# Fitting an antibody to a RelE/StbE toxin

An arginine projects from a helix of the target, and the starting antibody surrounds it with aspartates, a tyrosine, a valine and even an arginine of its own. The target is a bacterial mRNA interferase toxin of the RelE/StbE family, from a type II toxin-antitoxin system.

Target sequence: MYKVVYLEQVEADLKKLDKPVIRKILDRVEKYLAQDPKGIGKPLKGEFQGYWRYRWGDYRVIYKISEKEILIAVLRIAHRKSVYEQ

Starting antibody Fv: VH: EVQLQQFGAELVKPGASVKISCKASGYNFTSLRLDWVKQSHGKSLEWIGDIYAIVSLAVYNQKFKGKATLTVDKSSSTAYMELRSLTSEDTAIYYCARYFSSGLVHWGQGTSVTVSS VL: DIVMTQSPSSLSVSAGEKVTMSCKSSQSLFDSEDNEDLLAWYQQKPGQPPKLLISGASTRASGVPDRFTGSGSGTDFTLTISSVQAEDLAVYYCQNSYLDPLTFGAGTKLELK

Folding the sequences together gives this model.
């Protein structure tokens, strides 16, 4: 089981979403992503190499995995059309 | 290893308010969802609501809207529940609990609130 | 609100006996996104907070002995203790973990003869 840490941008990302969506996606990150981050998500390539993506409906969770610390660092939670914008 | 610390007793008068604390340790506080549960007279359990610490997002059981207010203080890793306009019906034990994977996996020891004139 | 109905209200059994207790919900607790029934069981011993036994109707929480089994689906759920021990004396609560408000049953009290 991986520990989940949300990076600073995630709070701002979440505030752009409807409250029911916020609650649901956070529950799914804790329930599924923390249990099997490599099985549930997919690795990104190219300029995003080293990052992972979890997909739920129209939303995407971008994260990194630390095997040494058994930890997931969540960088973004956003709609699929805007998740790769910095 | 997540621990939720609550203090044991509050004696209050009708019409007053009380603010109950729940201090979390052993995990990153901003990643927590904390639920609040009422237990009257050693009887059934009632879900009051929950709060996600990362965005201070509180969701309430309709029965407790106007009665309970859920907040967090990230700097002290502490969640709070304020109960207002207390009556004898508010006399109960109040728990905070960590929600994880569709269950309340870690519970505080509860705070006993007694409302008496 | 989903009404959770537990039966019986109390049980008195001898150590080593098998017990079953029922929890019925006024609506289905099946979540098609999670593909599971979102029902939890808790044990509460005197003077203690509740302790999670089962989540997702049948998933045993960490550290819970194998003698505790959750089963059922939809609106009908059962908690089974295959061989009751002295430390199992408690009140057992089921909880709707599917839709707000997350309502609890009234509990089943387990006593030893």
């Amino acid at each position: 089981m991986y520990k989940v840490v949300y990076l600073e941008q995630v709070e701002a990302d979440l505030k752009k979403l409807d409250k029911p969506v916020i609650r649901k996606i956070l529950d799914r990150v804790e329930k599924y992503l923390a249990q099997d981050p490599k099985g549930i998500g997919k690795p990104l390539k190219g300029e995003f190499q080293g990052y992972w993506r979890y997909r739920w409906g129209d939303y995407r969770v971008i994260y990194k995995i630390s095997e040494k610390e058994i930890l997931i660092a969540v960088l973004r939670i956003a709609h699929r059309k805007s998740v790769y914008e910095q | 290893e997540v621990q939720l610390q609550q203090f044991g007793a509050e004696l209050v008068k009708p019409g007053a308010s009380v603010k109950i604390s729940c201090k979390a340790s052993g995990y990153n506080f901003t990643s927590l969802r904390l639920d609040w549960v009422k237990q009257s007279h050693g009887k059934s359990l009632e879900w009051i609501g929950d709060i996600y610490a990362i965005v201070s997002l509180a969701v309430y059981n309709q029965k407790f809207k106007g009665k309970a207010t859920l907040t967090v203080d990230k700097s002290s890793s502490t969640a709070y529940m304020e109960l207002r306009s207390l009556t004898s019906e508010d006399t109960a034990i109040y728990y905070c609990a960590r929600y994880f994977s569709s269950g309340l996996v870690h519970w505080g020891q509860g705070t006993s609130v007694t409302v008496s004139s | 609100d989903i009404v959770m109905t537990q039966s019986p209200s109390s049980l008195s059994v001898s150590a080593g006996e098998k017990v079953t207790m029922s929890c019925k919900s006024s609506q289905s607790l099946f979540d098609s996104e999670d593909n599971e029934d979102l029902l939890a069981w808790y044990q509460q011993k005197p003077g203690q907070p509740p302790k999670l036994l089962i989540s997702g109707a049948s998933t045993r929480a960490s550290g819970v002995p194998d003698r505790f089994t959750g089963s059922g689906s939809g609106t009908d759920f059962t908690l089974t203790i295959s061989s009751v021990q002295a430390e199992d004396l408690a009140v057992y609560y089921c909880q709707n973990s599917y839709l707000d408000p997350l309502t609890f049953g009234a509990g089943t009290k387990l006593e030893l003869k």

Every structure here is predicted, and the effect of each change is inferred by computation, not measured. Antibody residues are marked heavy or light and numbered sequentially along each chain. Each mutant is made from, and compared with, the parent sequence, meaning the best design so far.

## 1. Heavy Y52N

Heavy Y52, in CDR-H2, lies against target R23 and L26 and hydrogen-bonds to D27. What happens when a small asparagine takes its place?

The prediction hardly moves, and tyrosine stays. Asparagine keeps only the contact with target L26, which suggests that the ring and its hydrogen bond add little.

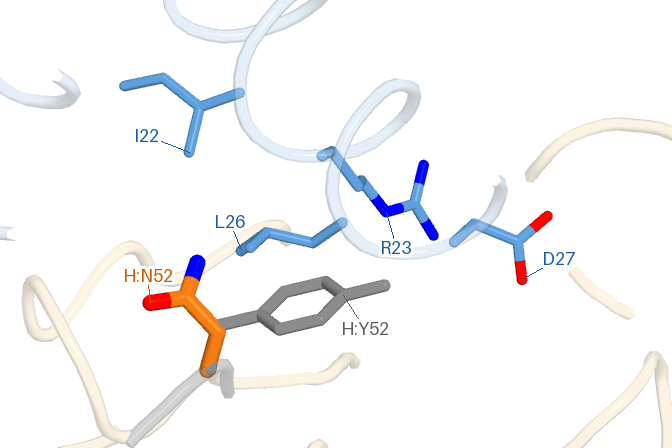
Heavy Y52N beside target I22, R23, L26 and D27, with the old side chain in gray, the new one in orange and target residues in blue. The close-ups each come from a single predicted structure, whose polar contacts are dashed; a bond that most other predictions lack is treated as absent in the text.

## 2. Heavy S31A

In CDR-H1, heavy S31 hydrogen-bonds to the backbone of target V4 and touches Y6, both on a strand. What does removing its hydroxyl do?

The mutant comes out ahead in the prediction and becomes the parent sequence. Alanine loses the hydrogen bond but still meets target Y6. A small nonpolar group may suit this spot better than a hydroxyl, which must shed water to enter it.

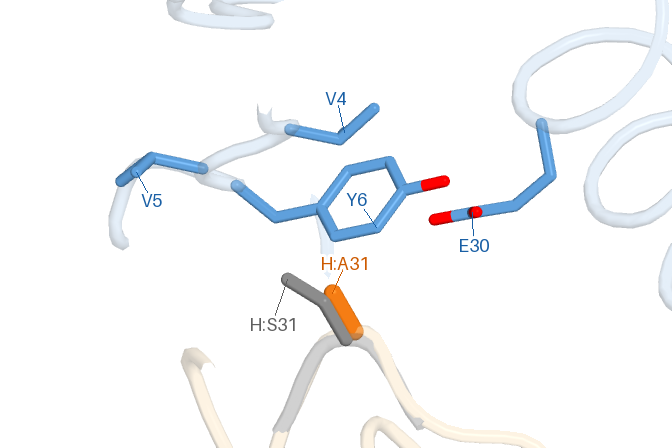
Heavy S31A with target V4, V5, Y6 and E30.

## 3. Heavy R98S

Heavy R98, at the base of CDR-H3, forms a salt bridge with target E30. How does a short, neutral serine compare?

The predicted effect is positive, and the change is carried forward. Serine makes no lasting target contact, but the backbone of heavy S101 now hydrogen-bonds to target E30. Heavy A31 also reaches target V4, while heavy F100 leaves target M1. Removing the long arginine may let the loops settle more favorably.

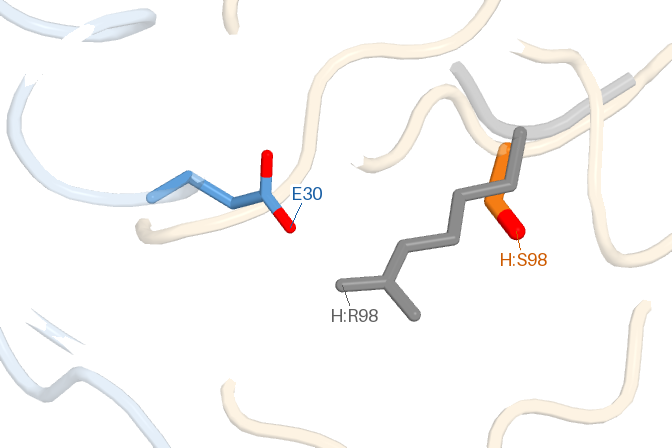
Heavy R98S with target E30.

## 4. Heavy V59I

Heavy V59, in CDR-H2, rests against target R23. Does the extra carbon of isoleucine matter?

The two come out about level, so valine remains. Isoleucine touches the same arginine, and target D27 gains a salt bridge with heavy R33 and a hydrogen bond and close contact with heavy Y52. These additions bring no evident benefit.

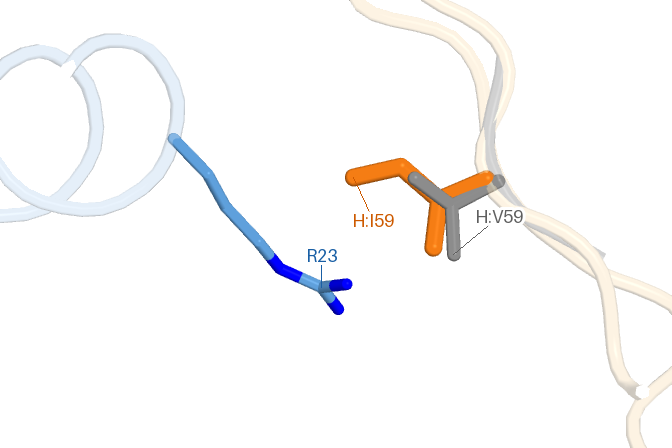
Heavy V59I with target R23.

## 5. Heavy A31L

Heavy A31 now nestles against target V4 and Y6. What if leucine offers them a larger nonpolar surface?

This mutant falls far behind in the prediction and is set aside. The antibody can no longer be placed on the target with confidence, so there are no reliable contacts to read. One plausible explanation is that leucine is too large for the space beside the strand.

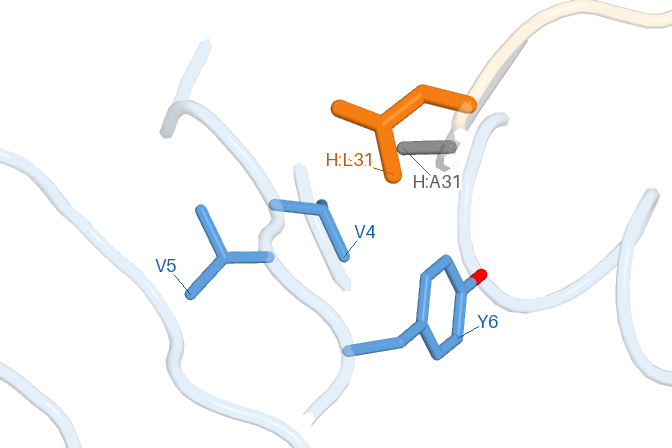
Heavy A31L with target V4, V5 and Y6.

## 6. Heavy N28P

In the same loop, heavy N28 touches target V5. What follows from putting a rigid proline here?

The change is expected to help, and it joins the parent sequence. Proline keeps the contact with target V5, and the backbone of heavy G26 gains a hydrogen bond to target K3. Light D31 loses its salt bridge to target K24, and light E33 its packing against target W56. Proline may hold CDR-H1 in a shape that matches the strand well enough to outweigh those losses.

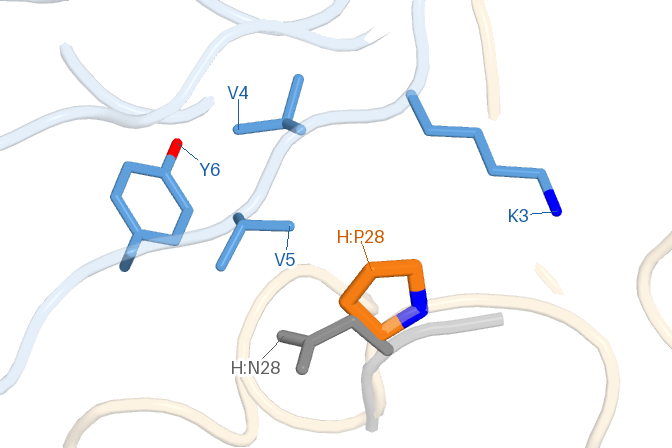
Heavy N28P with target K3, V4, V5 and Y6.

## 7. Heavy Y27M

Next door, heavy Y27 lies along target K3 and hydrogen-bonds to the backbone of V4. How does a flexible methionine fare?

The predicted effect is negative, so tyrosine is kept. Methionine only grazes target V4, and the bond from heavy G26 to target K3 disappears. The strand seems to favor what tyrosine supplies, a flat ring for the lysine's carbon chain and a hydroxyl for the backbone.

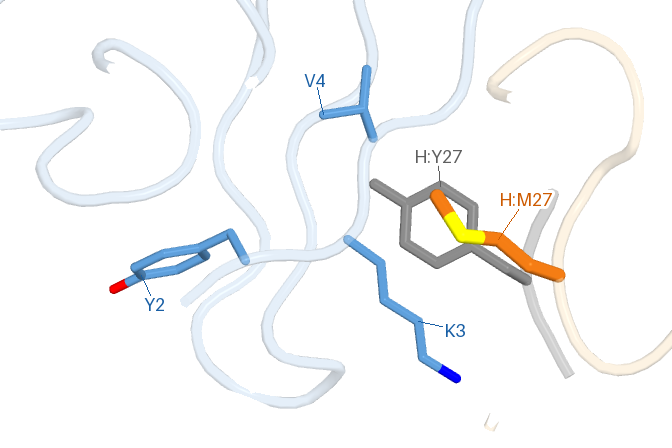
Heavy Y27M with target Y2, K3 and V4.

## 8. Heavy F100P

Heavy F100, in CDR-H3, leans on target E30. What does proline do in this loop?

It is expected to hurt, and the parent sequence stands. Proline just brushes target E30 and K31, and the hydrogen bonds from heavy G26, S101 and S102 to the target are lost. New polar contacts from heavy R33 to target D27, and from heavy Y52 to target R23 and D27, do not compensate. Proline probably distorts the loop, although losing the aromatic ring could also matter.

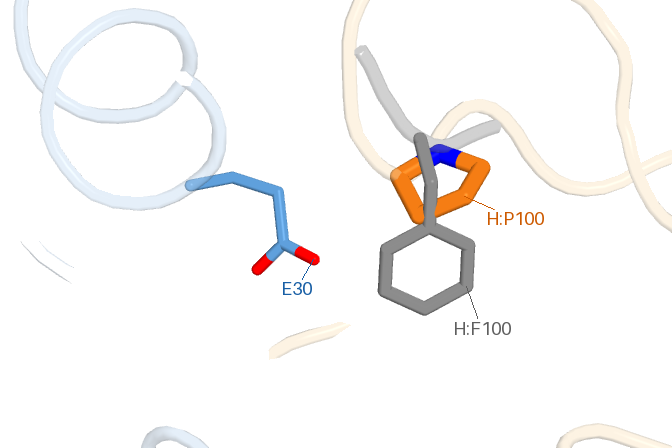
Heavy F100P with target E30.

## 9. Heavy S102W

Further along CDR-H3, heavy S102 hydrogen-bonds to target K31. What comes of trading it for tryptophan's broad ring?

The mutant comes out behind in the prediction, and serine stays. Tryptophan lies against target K31 and Y32, but the hydrogen bond goes, as does the salt bridge from light D34 to that lysine. Heavy I54 and L57 lose touch with target L26 and R23, respectively, while heavy R33 and Y52 gain contacts with target D27. The bulky ring may disrupt the polar network around the lysine.

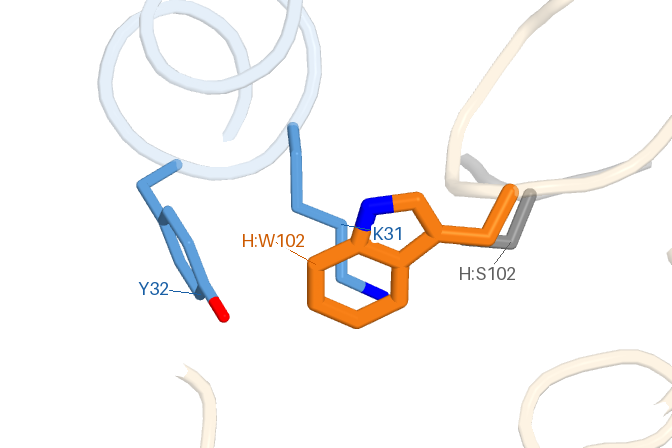
Heavy S102W with target K31 and Y32.

## 10. Heavy D50S

Heavy D50, in CDR-H2, makes a salt bridge with target R23. What happens when serine removes the charge?

The predicted effect is neutral, and the change is not adopted. Serine has no stable target contact, and heavy L57 leaves target R23. Heavy Y52 now hydrogen-bonds to target R23 and D27, and heavy R33 pairs with that aspartate, so neighboring groups may make up the loss.

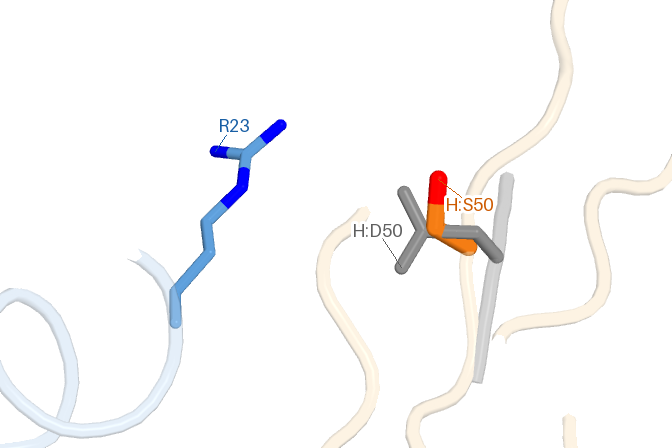
Heavy D50S with target R23.

## 11. Heavy G26Q

Heavy G26, in CDR-H1, hydrogen-bonds through its backbone to target K3. Does a glutamine side chain alter the picture?

The prediction is essentially unchanged, and glycine remains. Glutamine only skims target K3, without the hydrogen bond. That bond alone therefore seems unlikely to explain the gain from heavy N28P.

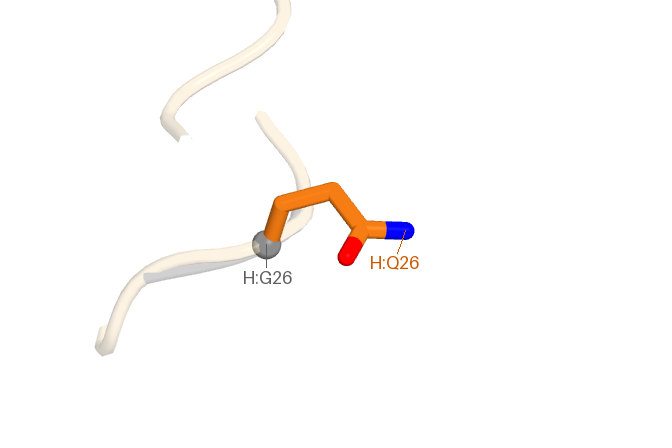
Heavy G26Q, with no target residue near enough to be drawn.

## 12. Heavy A31V

Return to heavy A31, against target V4 and Y6. How does valine, shorter than leucine and branched nearer the backbone, perform?

The predicted effect is strongly negative, so alanine stays. Valine still touches both residues, but heavy G26 and Y27 lose their hydrogen bonds to the strand, and heavy P28 leaves target V5. Taken with leucine, this suggests that extra bulk here pries the loop away.

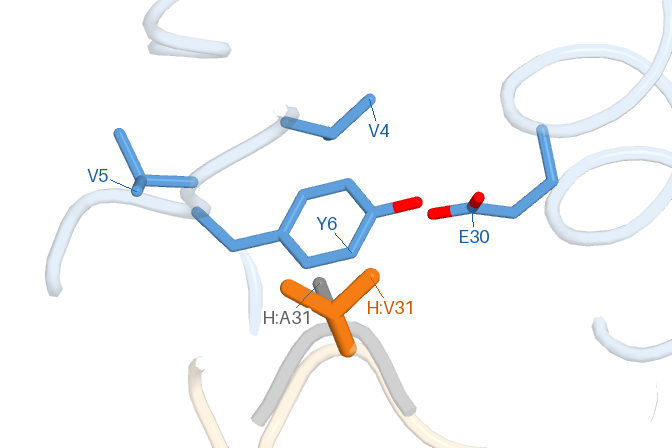
Heavy A31V with target V4, V5, Y6 and E30.

## 13. Heavy Y52Q

In the present parent sequence, heavy Y52 contacts target R23 and L26. What about glutamine, which reaches further than asparagine?

It comes out about even and is not retained. Glutamine keeps only target L26. Heavy S101 gains a hydrogen bond to target E30, while heavy I54 and L57 part from target L26 and R23, respectively. Again the ring appears dispensable.

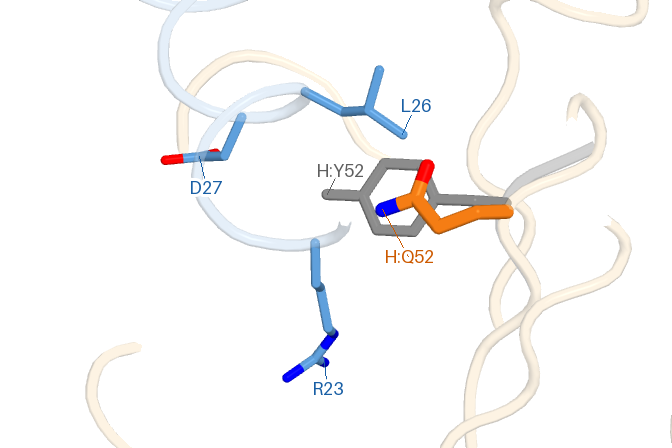
Heavy Y52Q with target R23, L26 and D27.

## 14. Heavy V59Q

Heavy V59 still sits against target R23. Does a polar glutamine behave differently there?

It is expected neither to help nor to hurt, and valine is kept. Glutamine makes the same contact, so this position seems to accept polar and nonpolar side chains alike.

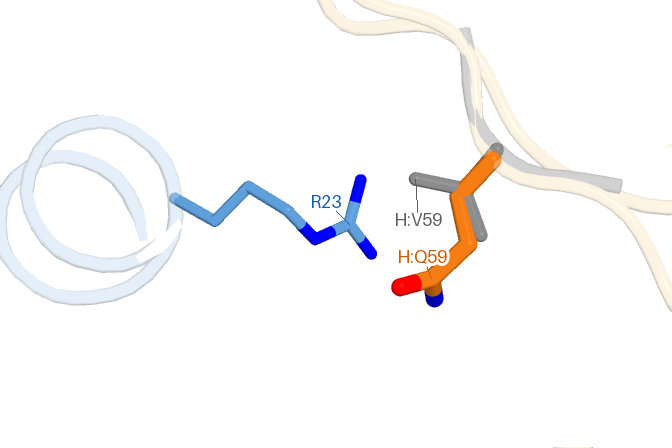
Heavy V59Q with target R23.

## 15. Heavy P28D

Heavy P28 presses against target V5. What does a negatively charged aspartate do in its place?

Aspartate comes out behind in the prediction, leaving proline in the parent sequence. It makes only glancing contact with target V4, V5 and Y6, and heavy G26 loses its bond to target K3. Both asparagine and aspartate trail proline, consistent with a preference for a rigid, nonpolar residue beside the valine.

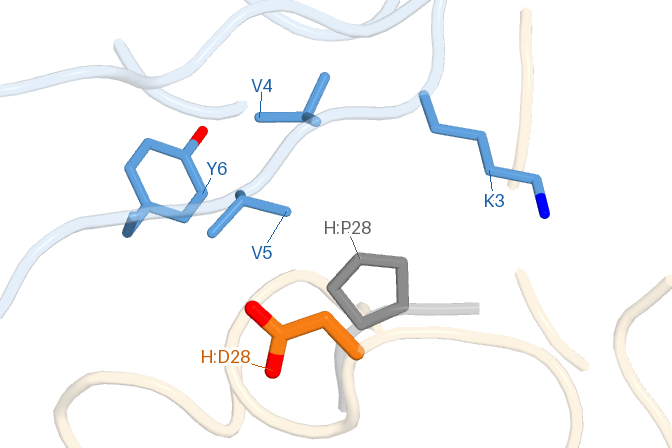
Heavy P28D with target K3, V4, V5 and Y6.

## 16. Heavy Y52L

Heavy Y52 presents an aromatic ring to target R23 and L26. How does aliphatic leucine compare?

The prediction scarcely separates them, and tyrosine stays. Leucine holds both contacts, with the same shifts elsewhere as in heavy Y52Q. Every residue tried here touches target L26, which may be all this position needs to do.

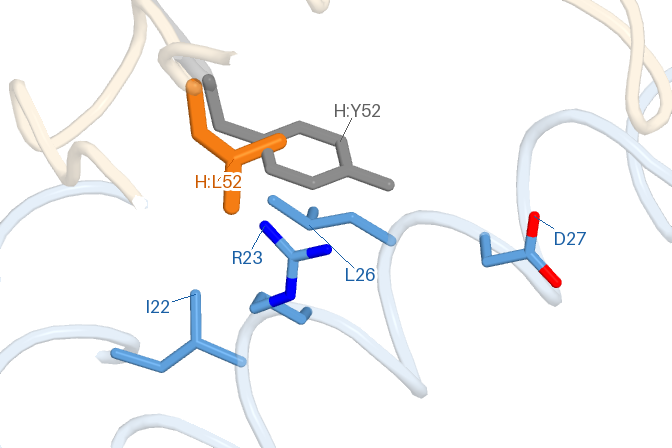
Heavy Y52L with target I22, R23, L26 and D27.

## 17. Heavy S101R

Heavy S101, in CDR-H3, hydrogen-bonds through its backbone to target E30. What does a long, positive arginine do beside that glutamate?

The predicted effect is negligible, so serine remains. Arginine preserves the backbone bond and reaches target K31 and Q35, but forms no salt bridge. The backbone probably matters more here than the side chain.

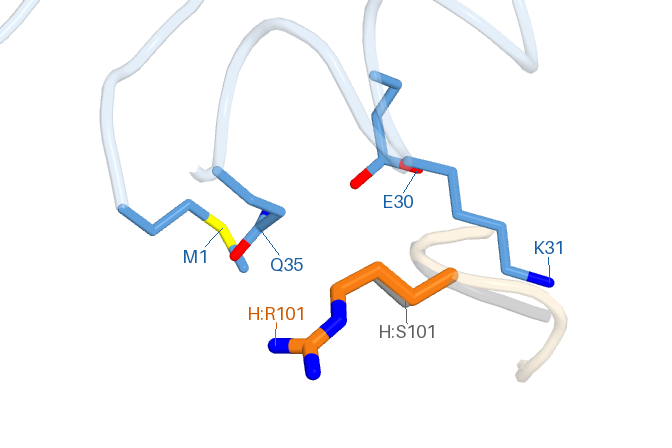
Heavy S101R with target M1, E30, K31 and Q35.

## What this target wants from a binder

The best design carries heavy N28P, S31A and R98S. It comes out far ahead of the start in the prediction, with a confidently modelled interface.

Final sequence: VH: EVQLQQFGAELVKPGASVKISCKASGYPFTALRLDWVKQSHGKSLEWIGDIYAIVSLAVYNQKFKGKATLTVDKSSSTAYMELRSLTSEDTAIYYCASYFSSGLVHWGQGTSVTVSS VL: DIVMTQSPSSLSVSAGEKVTMSCKSSQSLFDSEDNEDLLAWYQQKPGQPPKLLISGASTRASGVPDRFTGSGSGTDFTLTISSVQAEDLAVYYCQNSYLDPLTFGAGTKLELK

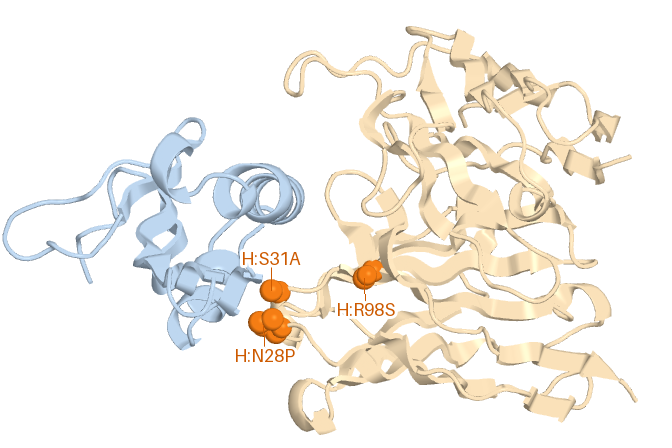
The whole final complex, with the target in pale blue, the antibody in pale orange and the side chains that differ from the start as orange spheres.

The predictions are most demanding where CDR-H1 meets the target strand from K3 to Y6. They favor tyrosine at heavy 27, rigid proline at heavy 28 and tiny, nonpolar alanine at heavy 31. Near target E30 and K31, they favor serine over arginine at heavy 98, phenylalanine over proline at heavy 100, and small, polar serine over tryptophan at heavy 102.

Heavy I54, V55 and L57 cover the target's helical surface, including V10, L14, I22 and L26, with nonpolar side chains. Acidic light E33, D34, E36 and D100 meet the basic patch of target R23, K24, R28 and K31, and heavy K74 pairs with target E11. None of these positions is varied, so their importance rests on modelled contacts alone. Around target R23, heavy 50, 52 and 59 tolerate every replacement tried, as do heavy 26 and 101 elsewhere.

Above all, the predictions disfavor added bulk at heavy 31, and they also count against methionine at heavy 27 and aspartate at heavy 28. They appear to reward loops that fit closely, even at the price of an individual hydrogen bond or salt bridge.